Editing a minibinder against a Streptomyces TerD family protein

Target, a TerD family protein from an unclassified Streptomyces: MAGVMSKGANTPVPQAPVRLRLHWRHGAGVPDARTAALLVTEDGRVAPDGVVGGDRPVPGGAVRHEGRTVTGGRTAETLHVDLPAVPDRVERVVLVALVANGTFGAVPGLDVTVTDAAGDHELARYESRDTTTETAFLAGELYRRQGGWKFRAVGQGYAGGAAELAAAHGLAPGLLPAPRTPAAPPPAPAPARPAAVT

Starting binder: NFLEEFRANLREFLRKAVERFLREFRELLRRLRRRGGLSGREAIERIQQFLEDFRAQFNYLFRQFLYKQEDDFEEQNQ

Modelled complex:
């Protein structure tokens, strides 16, 4: 089943609960990434209440954020998606990420995985190695196809950041789980230079 | 015939995108007129922001359009 996917590739996933994860290596100088699910309708817009963030997971929904784990220098943030229970109006469940105080070019080991939720067996993996100046990242998506679901390894960075990612989905920027507090006078003066990826 | 189908689908995608652009742009102009008190520079800034937002939406939808064509092609040629 699992191979490392090329950017843009797709693969079927079972009609059963899955976990969609963003992984990275944390450490000194690595900006903190925050993830969310966007529940997107067929017209490309986020549905009402369609942003599922990690700051307070809401139990009982078809899509829920399971928070962050840190093990051995690696961090992961996890979405649990009960695919059969996803409302019909939702065409895609999109994993997105944002960083403050840096860019995704400074985030090493940026990987996206899909696992089945029961056994946590890996169904798909995409290793993103081409980010540079982007501060928002569309990692991948689960989408409906012919009565089932598929995963696509998207790997699209947004150099225009949270505002560009939100605009792409018809969403006001303040609704993403952006780092809200660091609006303390940032910082035009410290344009963090993106580190070259890889 | 894949290419013929692709061309027809692209034409329809672009037609819808232009209709959406014009509808939303007219709504923006209507809001700016009602607001009153804006300088010309302020109005242009609002229009520029609209164009940036529309570009982001278009790029996303076009990528989704291309993905759909790819999925359809792969399934026809399994």
């Amino acid at each position: 089943m699992a191979g490392v996917m090329s950017k843009g590739a797709n693969t079927p996933v079972p009609q059963a609960p899955v976990r969609l994860r963003l992984h990275w290596r944390h450490g000194a100088g690595v900006p903190d990434a925050r993830t969310a699910a966007l529940l997107v309708t067929e017209d490309g817009r986020v549905a009402p209440d369609g942003v599922v963030g990690g700051d307070r997971p809401v139990p009982g929904g078809a899509v829920r954020h399971e928070g962050r784990t840190v093990t051995g220098g690696r961090t992961a943030e996890t979405l649990h998606v009960d695919l059969p229970a996803v409302p019909d109006r939702v065409e895609r469940v999109v994993l997105v990420a944002l960083v403050a105080n840096g860019t995704f070019g400074a985030v090493p080991g940026l990987d996206v995985t899909v696992t089945d939720a029961a056994g946590d067996h890996e169904l798909a993996r995409y290793e993103s190695r081409d980010t540079t100046t982007e501060t928002a990242f569309l990692a991948g998506e689960l989408y409906r196809r012919q009565g089932g679901w598929k995963f696509r390894a998207v790997g699209q960075g947004y150099a225009g950041g949270a505002a560009e990612l939100a605009a792409a989905h018809g969403l006001a920027p303040g609704l993403l789980p952006a780092p809200r507090t660091p609006a303390a006078p940032p910082p035009a003066p410290a344009p963090a230079r993106p580190a070259a990826v890889t | 015939n894949f290419l013929e189908e692709f061309r027809a689908n692209l034409r329809e995608f672009l037609r819808k995108a232009v209709e959406r652009f014009l509808r939303e742009f007219r709504e923006l102009l209507r809001r700016l007129r009602r607001r009153g008190g804006l300088s010309g520079r302020e109005a242009i800034e609002r229009i520029q922001q609209f164009l940036e937002d529309f570009r982001a939406q278009f790029n996303y939808l076009f990528r989704q359009f291309l993905y759909k064509q790819e999925d359809d092609f792969e399934e026809q040629n399994q």

All structures and binding effects here are model predictions, not experimental findings.

Problem: If you tried E to S at position 74 and E to W at position 75 in the starting binder, what outcome would you anticipate?

Solution: A large decline in predicted binding. On the binder's second helix, E74 hydrogen-bonds to target N10, while E75 forms a salt bridge with target R145 and a hydrogen bond with Q146. S74 and W75 keep none of these bonds, suggesting that acidic side chains suit this patch. The starting design remains the current lead.

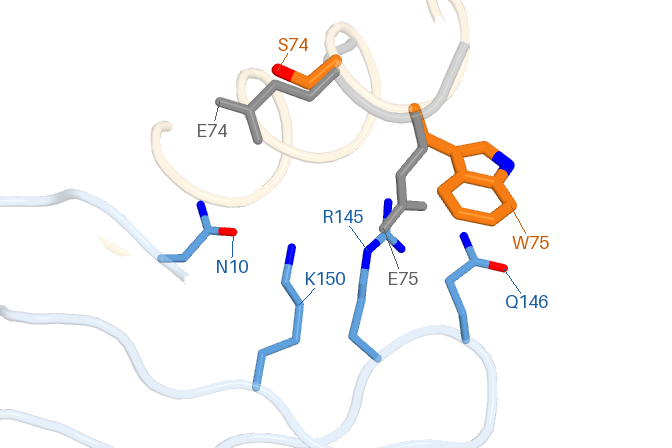
Binder S74 and W75 near target N10, R145 and Q146, with old side chains gray, new ones orange and target residues blue. Only one of the repeated predictions is pictured each time, with dashes for its possible hydrogen bonds; the text goes by what most predictions agree on, which may be fewer bonds.

Problem: Are D to N at position 53 and L to V at position 61 bad news for binding?

Solution: Yes, predicted binding is weaker. On the second helix, binder position 53 still rests against target A167, and 61 still grazes target D43 and G44. Contacts even appear elsewhere, so the decline has no evident explanation.

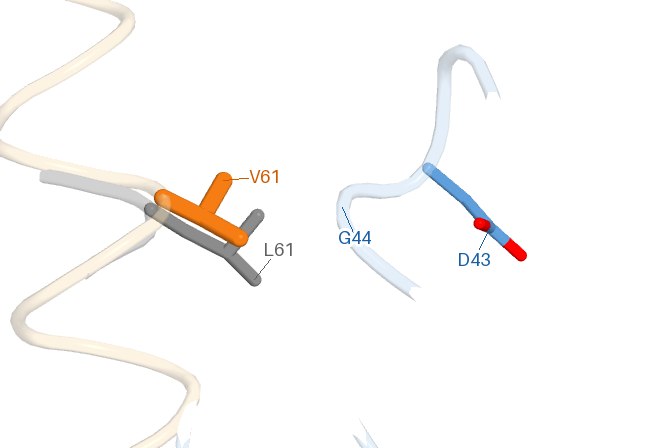
L to V at position 61, beside target D43 and G44.

Problem: How would D to Y at position 53, D to R at position 71 and E to Y at position 75 change the interaction?

Solution: They are predicted to weaken it greatly, leaving no reliable bound arrangement. In the current lead, D71 hydrogen-bonds to target N10 and Y143 and pairs with target R152. An arginine there may repel R152, though the other edits could contribute.

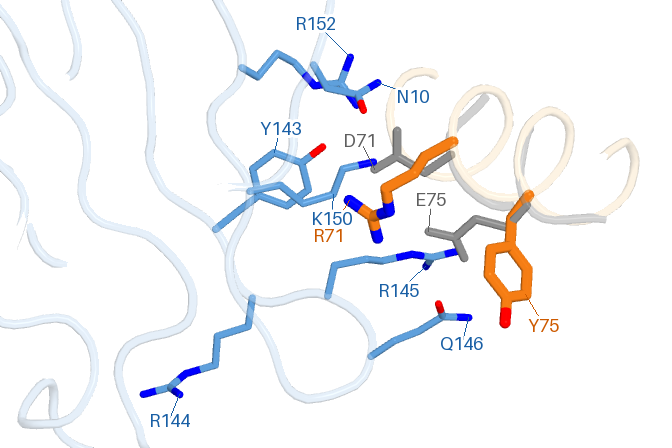
Binder R71 and Y75, overlaid on the current lead's pose near target Y143, R145 and R152.

Problem: What would you expect from A to N at position 56 and Y to T at position 67?

Solution: A steep predicted decline, with the mutant's placement uncertain. Binder A56 sits against target A167 and A168, and binder Y67 against target R152. Polar asparagine may suit the alanines poorly, and threonine lacks a ring to lay along the arginine.

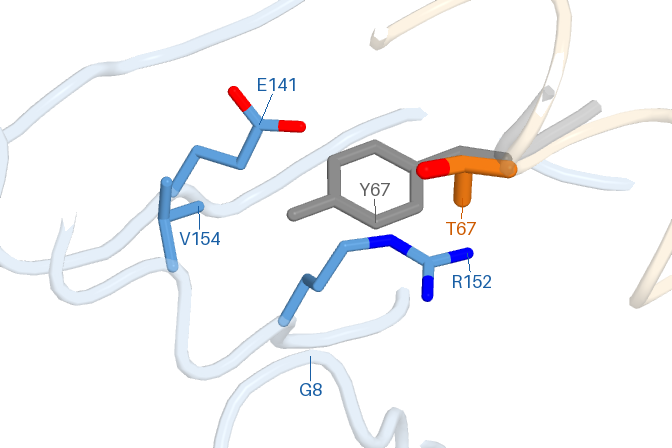
Y to T at position 67, overlaid on the current lead's pose near target R152 and V154.

Problem: Does binding suffer with A to H at position 56, R to H at position 63 and D to V at position 71?

Solution: Yes, severely in the prediction, which cannot settle on a complex. Histidine may not reach target Q156, which binder R63 hydrogen-bonds, and valine cannot reproduce binder D71's polar bonds. No edit can be blamed individually.

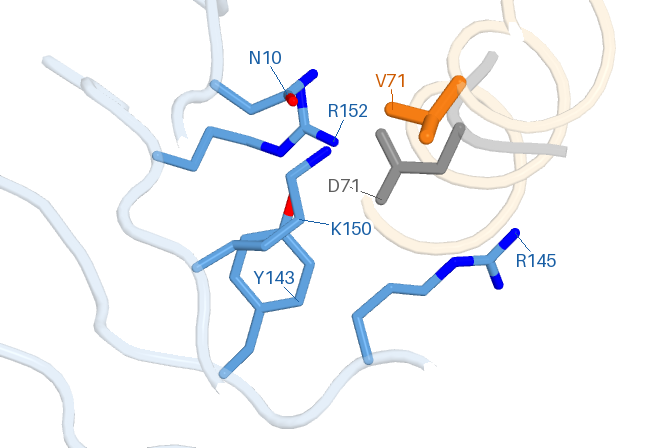
D to V at position 71, overlaid on the current lead's pose near target N10, Y143 and R152.

Problem: How would R to K at position 20, Y to F at position 67 and E to Y at position 75 affect binding?

Solution: Modelled binding weakens sharply, and the new contacts are uncertain. The first two edits are conservative, with position 20, on the binder's first helix, staying positive where it neighbours target R45. Losing binder E75's charge opposite target R145 is a plausible cause.

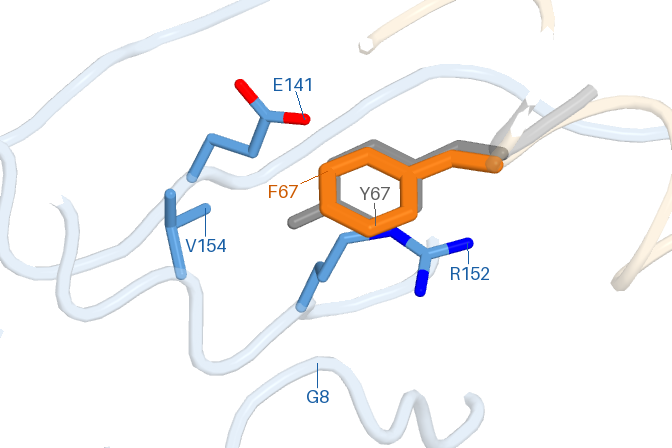
Y to F at position 67, with target G8, R152 and V154.

Problem: What do you anticipate from Y to R at position 60, L to F at position 61 and D to E at position 72?

Solution: A large predicted loss, without a dependable pose. Binder Y60 nestles against target G44, A168 and H169, where a flexible, charged arginine may replace its ring poorly. Lengthening binder D72 could also disturb its salt bridge with target R145.

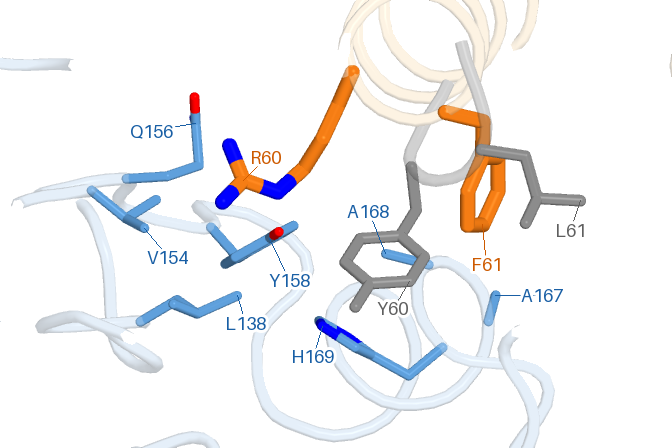
Binder R60 and F61, with target L138, A168 and H169.

Problem: Would A to L at position 56, L to F at position 61 and E to R at position 74 hurt binding?

Solution: Yes, predicted binding falls far, and the mutant cannot be placed reliably. Two edits add bulk, while the third replaces the binder's hydrogen-bond acceptor for target N10 with a positive charge. That charge may be unwelcome near the target's basic strands.

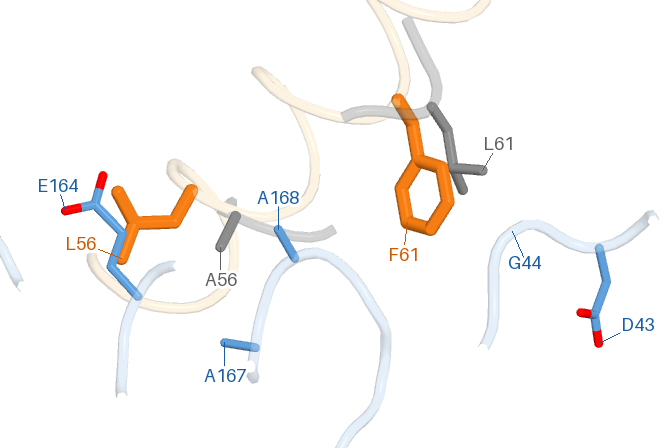
Binder L56 and F61, with target D43, G44, A167 and A168.

Problem: How would the interaction respond to L to S at position 61, Q to Y at position 64 and D to S at position 71?

Solution: It is computed to be much weaker, with no clear docking position. Tyrosine may fit poorly where binder Q64 hydrogen-bonds to target R92, and serine cannot keep binder D71's salt bridge with target R152.

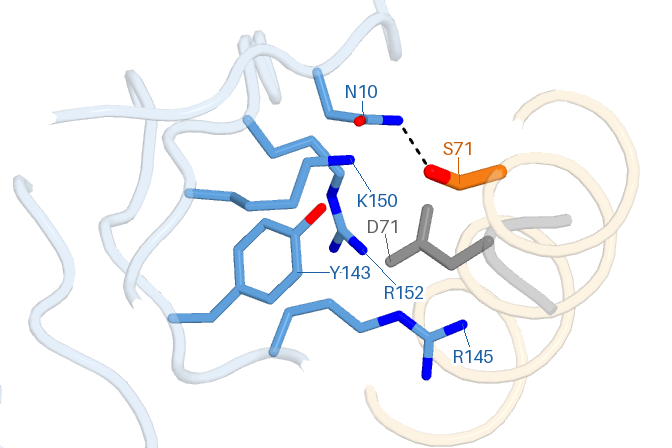
D to S at position 71, with target N10, Y143 and R152.

Problem: If you tried F to W at position 54 and Y to F at position 67, what would you expect?

Solution: A predicted improvement, and this mutant becomes the current lead. Binder position 54 has no lasting target contact before or after. Binder F67 keeps a ring against target R152 and gains a backbone hydrogen bond with it. The tyrosine hydroxyl therefore seems dispensable, and F67's earlier poor showing probably reflects the accompanying edits. Either edit could drive the gain here.

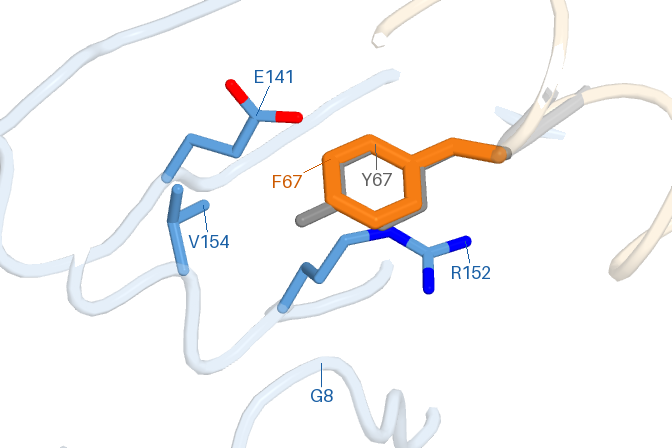
Y to F at position 67, beside target G8, E141, R152 and V154.

Problem: Are E to K at position 24, Q to N at position 57 and L to K at position 61 bad news for the current lead?

Solution: Yes, predicted binding drops substantially. The salt bridge from binder E24, on the first helix, to target R45 disappears, and neither lysine finds a steady partner. Binder N57 hydrogen-bonds to the backbone of target A168, the residue Q57 leans on, but this apparently cannot compensate.

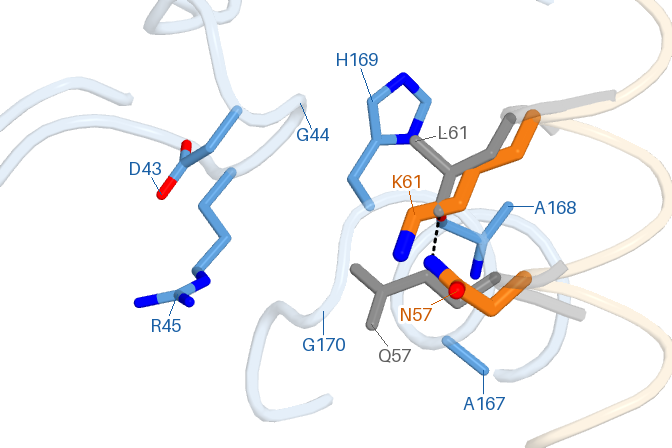
Binder N57 and K61, near target G44, R45 and A168.

Problem: How would Q to L at position 57 and F to N at position 67 change the interaction?

Solution: They weaken it greatly in the model, leaving the binding geometry unresolved. Leucine removes a polar group beside target A168, and asparagine removes the ring against target R152. As with threonine at 67, losing that ring is a reasonable suspect.

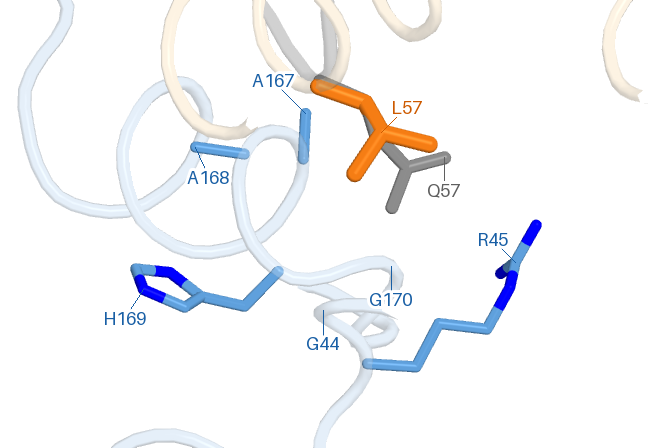
Q to L at position 57, with target G44, R45 and A168.

Problem: What outcome would you anticipate from Q to H at position 57, Q to E at position 64 and E to Q at position 70?

Solution: Predicted binding improves, and the current lead takes on all three edits. Binder H57 still touches target A168, adds a hydrogen bond to its backbone and reaches target G44 and R45. Binder E64 turns a hydrogen bond with target R92 into a salt bridge, despite lying near the target's acidic E141. Binder Q70 trades a salt bridge with target R152 for a hydrogen bond to the target's G8 backbone. Broader packing and the new charge pair may outweigh that loss, but no edit is tested alone.

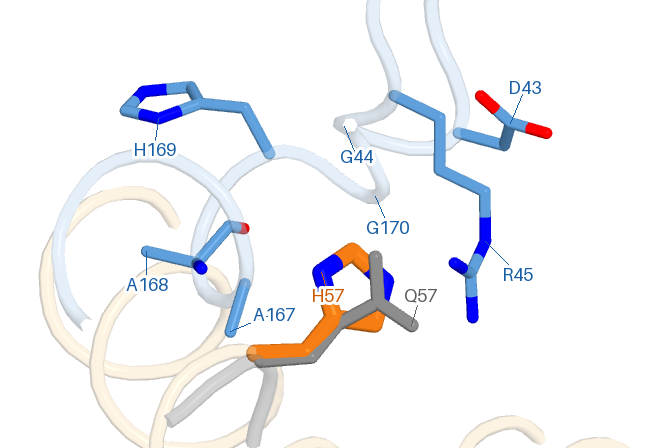
Q to H at position 57, beside target G44, R45 and A168.

Problem: Do D to F at position 71 and E to Q at position 75 harm binding?

Solution: Yes, the predicted harm is large, and no trustworthy pose emerges. In the current lead, D71 pairs with target R152, and E75 with target R145 and K150. Neutral replacements probably leave this positive patch poorly matched.

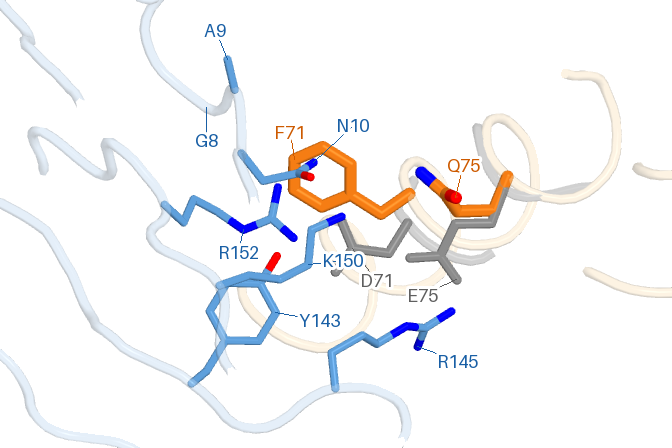
Binder F71 and Q75, overlaid on the current lead's pose near target R145, K150 and R152.

Problem: How would L to F at position 10 and A to I at position 56 affect the interaction?

Solution: The prediction is about the same, so neither edit is kept. Binder position 10, on the first helix, makes no stable target contact either way. Binder I56 retains target A167 and A168 and reaches E164, but binder H57 loses its packing against A168. These effects may cancel.

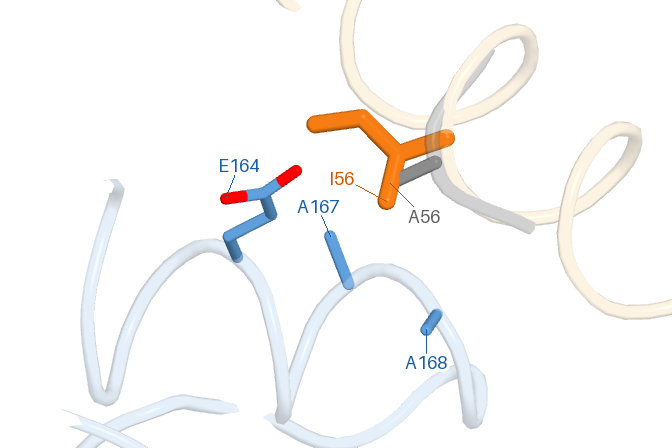
A to I at position 56, beside target E164, A167 and A168.

Problem: What would you expect from L to R at position 61, Q to E at position 70 and E to L at position 75?

Solution: A large predicted decline, with the mutant's contacts uncertain. Binder position 70 regains its original acid, but leucine at 75 cannot form salt bridges with target R145 and K150. Binder R61 also adds positive charge near the target loop bearing R45, another possible cost.

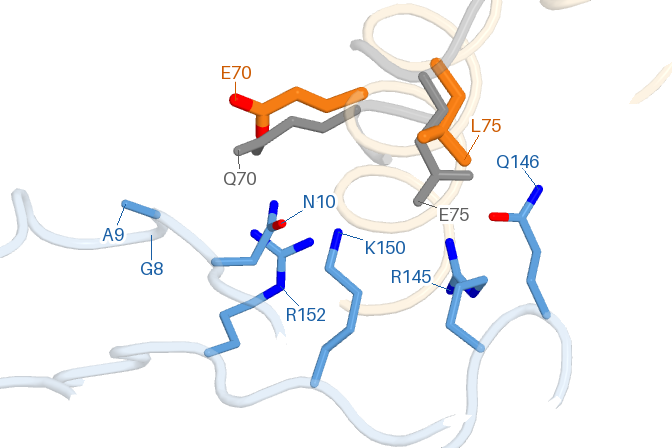
Binder E70 and L75, with target R145, K150 and R152.

The best design carries W54, H57, E64, F67 and Q70, and is predicted to bind far better than the start, with a confidently modelled interface: NFLEEFRANLREFLRKAVERFLREFRELLRRLRRRGGLSGREAIERIQQFLEDWRAHFNYLFREFLFKQQDDFEEQNQ

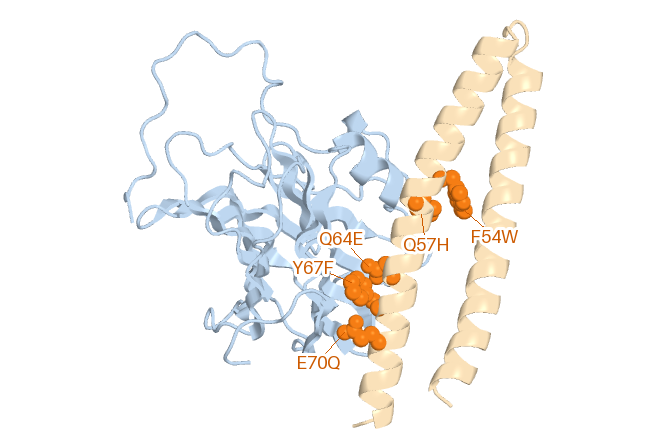
The final complex, with the target pale blue, the binder pale orange and side chains that differ from the start as orange spheres.

Against this target, the predictions favor a binder helix that combines rings with well-placed acids. The rings are H57 and Y60, lying between target G44 and A168, and F67, against target R152. The acids are E64 facing target R92, D71 facing target R152, and D72 and E75 facing target R145, joined from the first helix by E24 facing target R45. Binder R63, Q70 and E74 supply hydrogen bonds, while position 56 appears to accept alanine or isoleucine.

The predictions disfavor mutants that remove the acids at 24, 71, 74 or 75, or the rings at 60 or 67. Every mutant edited at 61 also fares worse, although L61 only skims the target. Because the edits always come in groups, these preferences for individual positions remain inferences.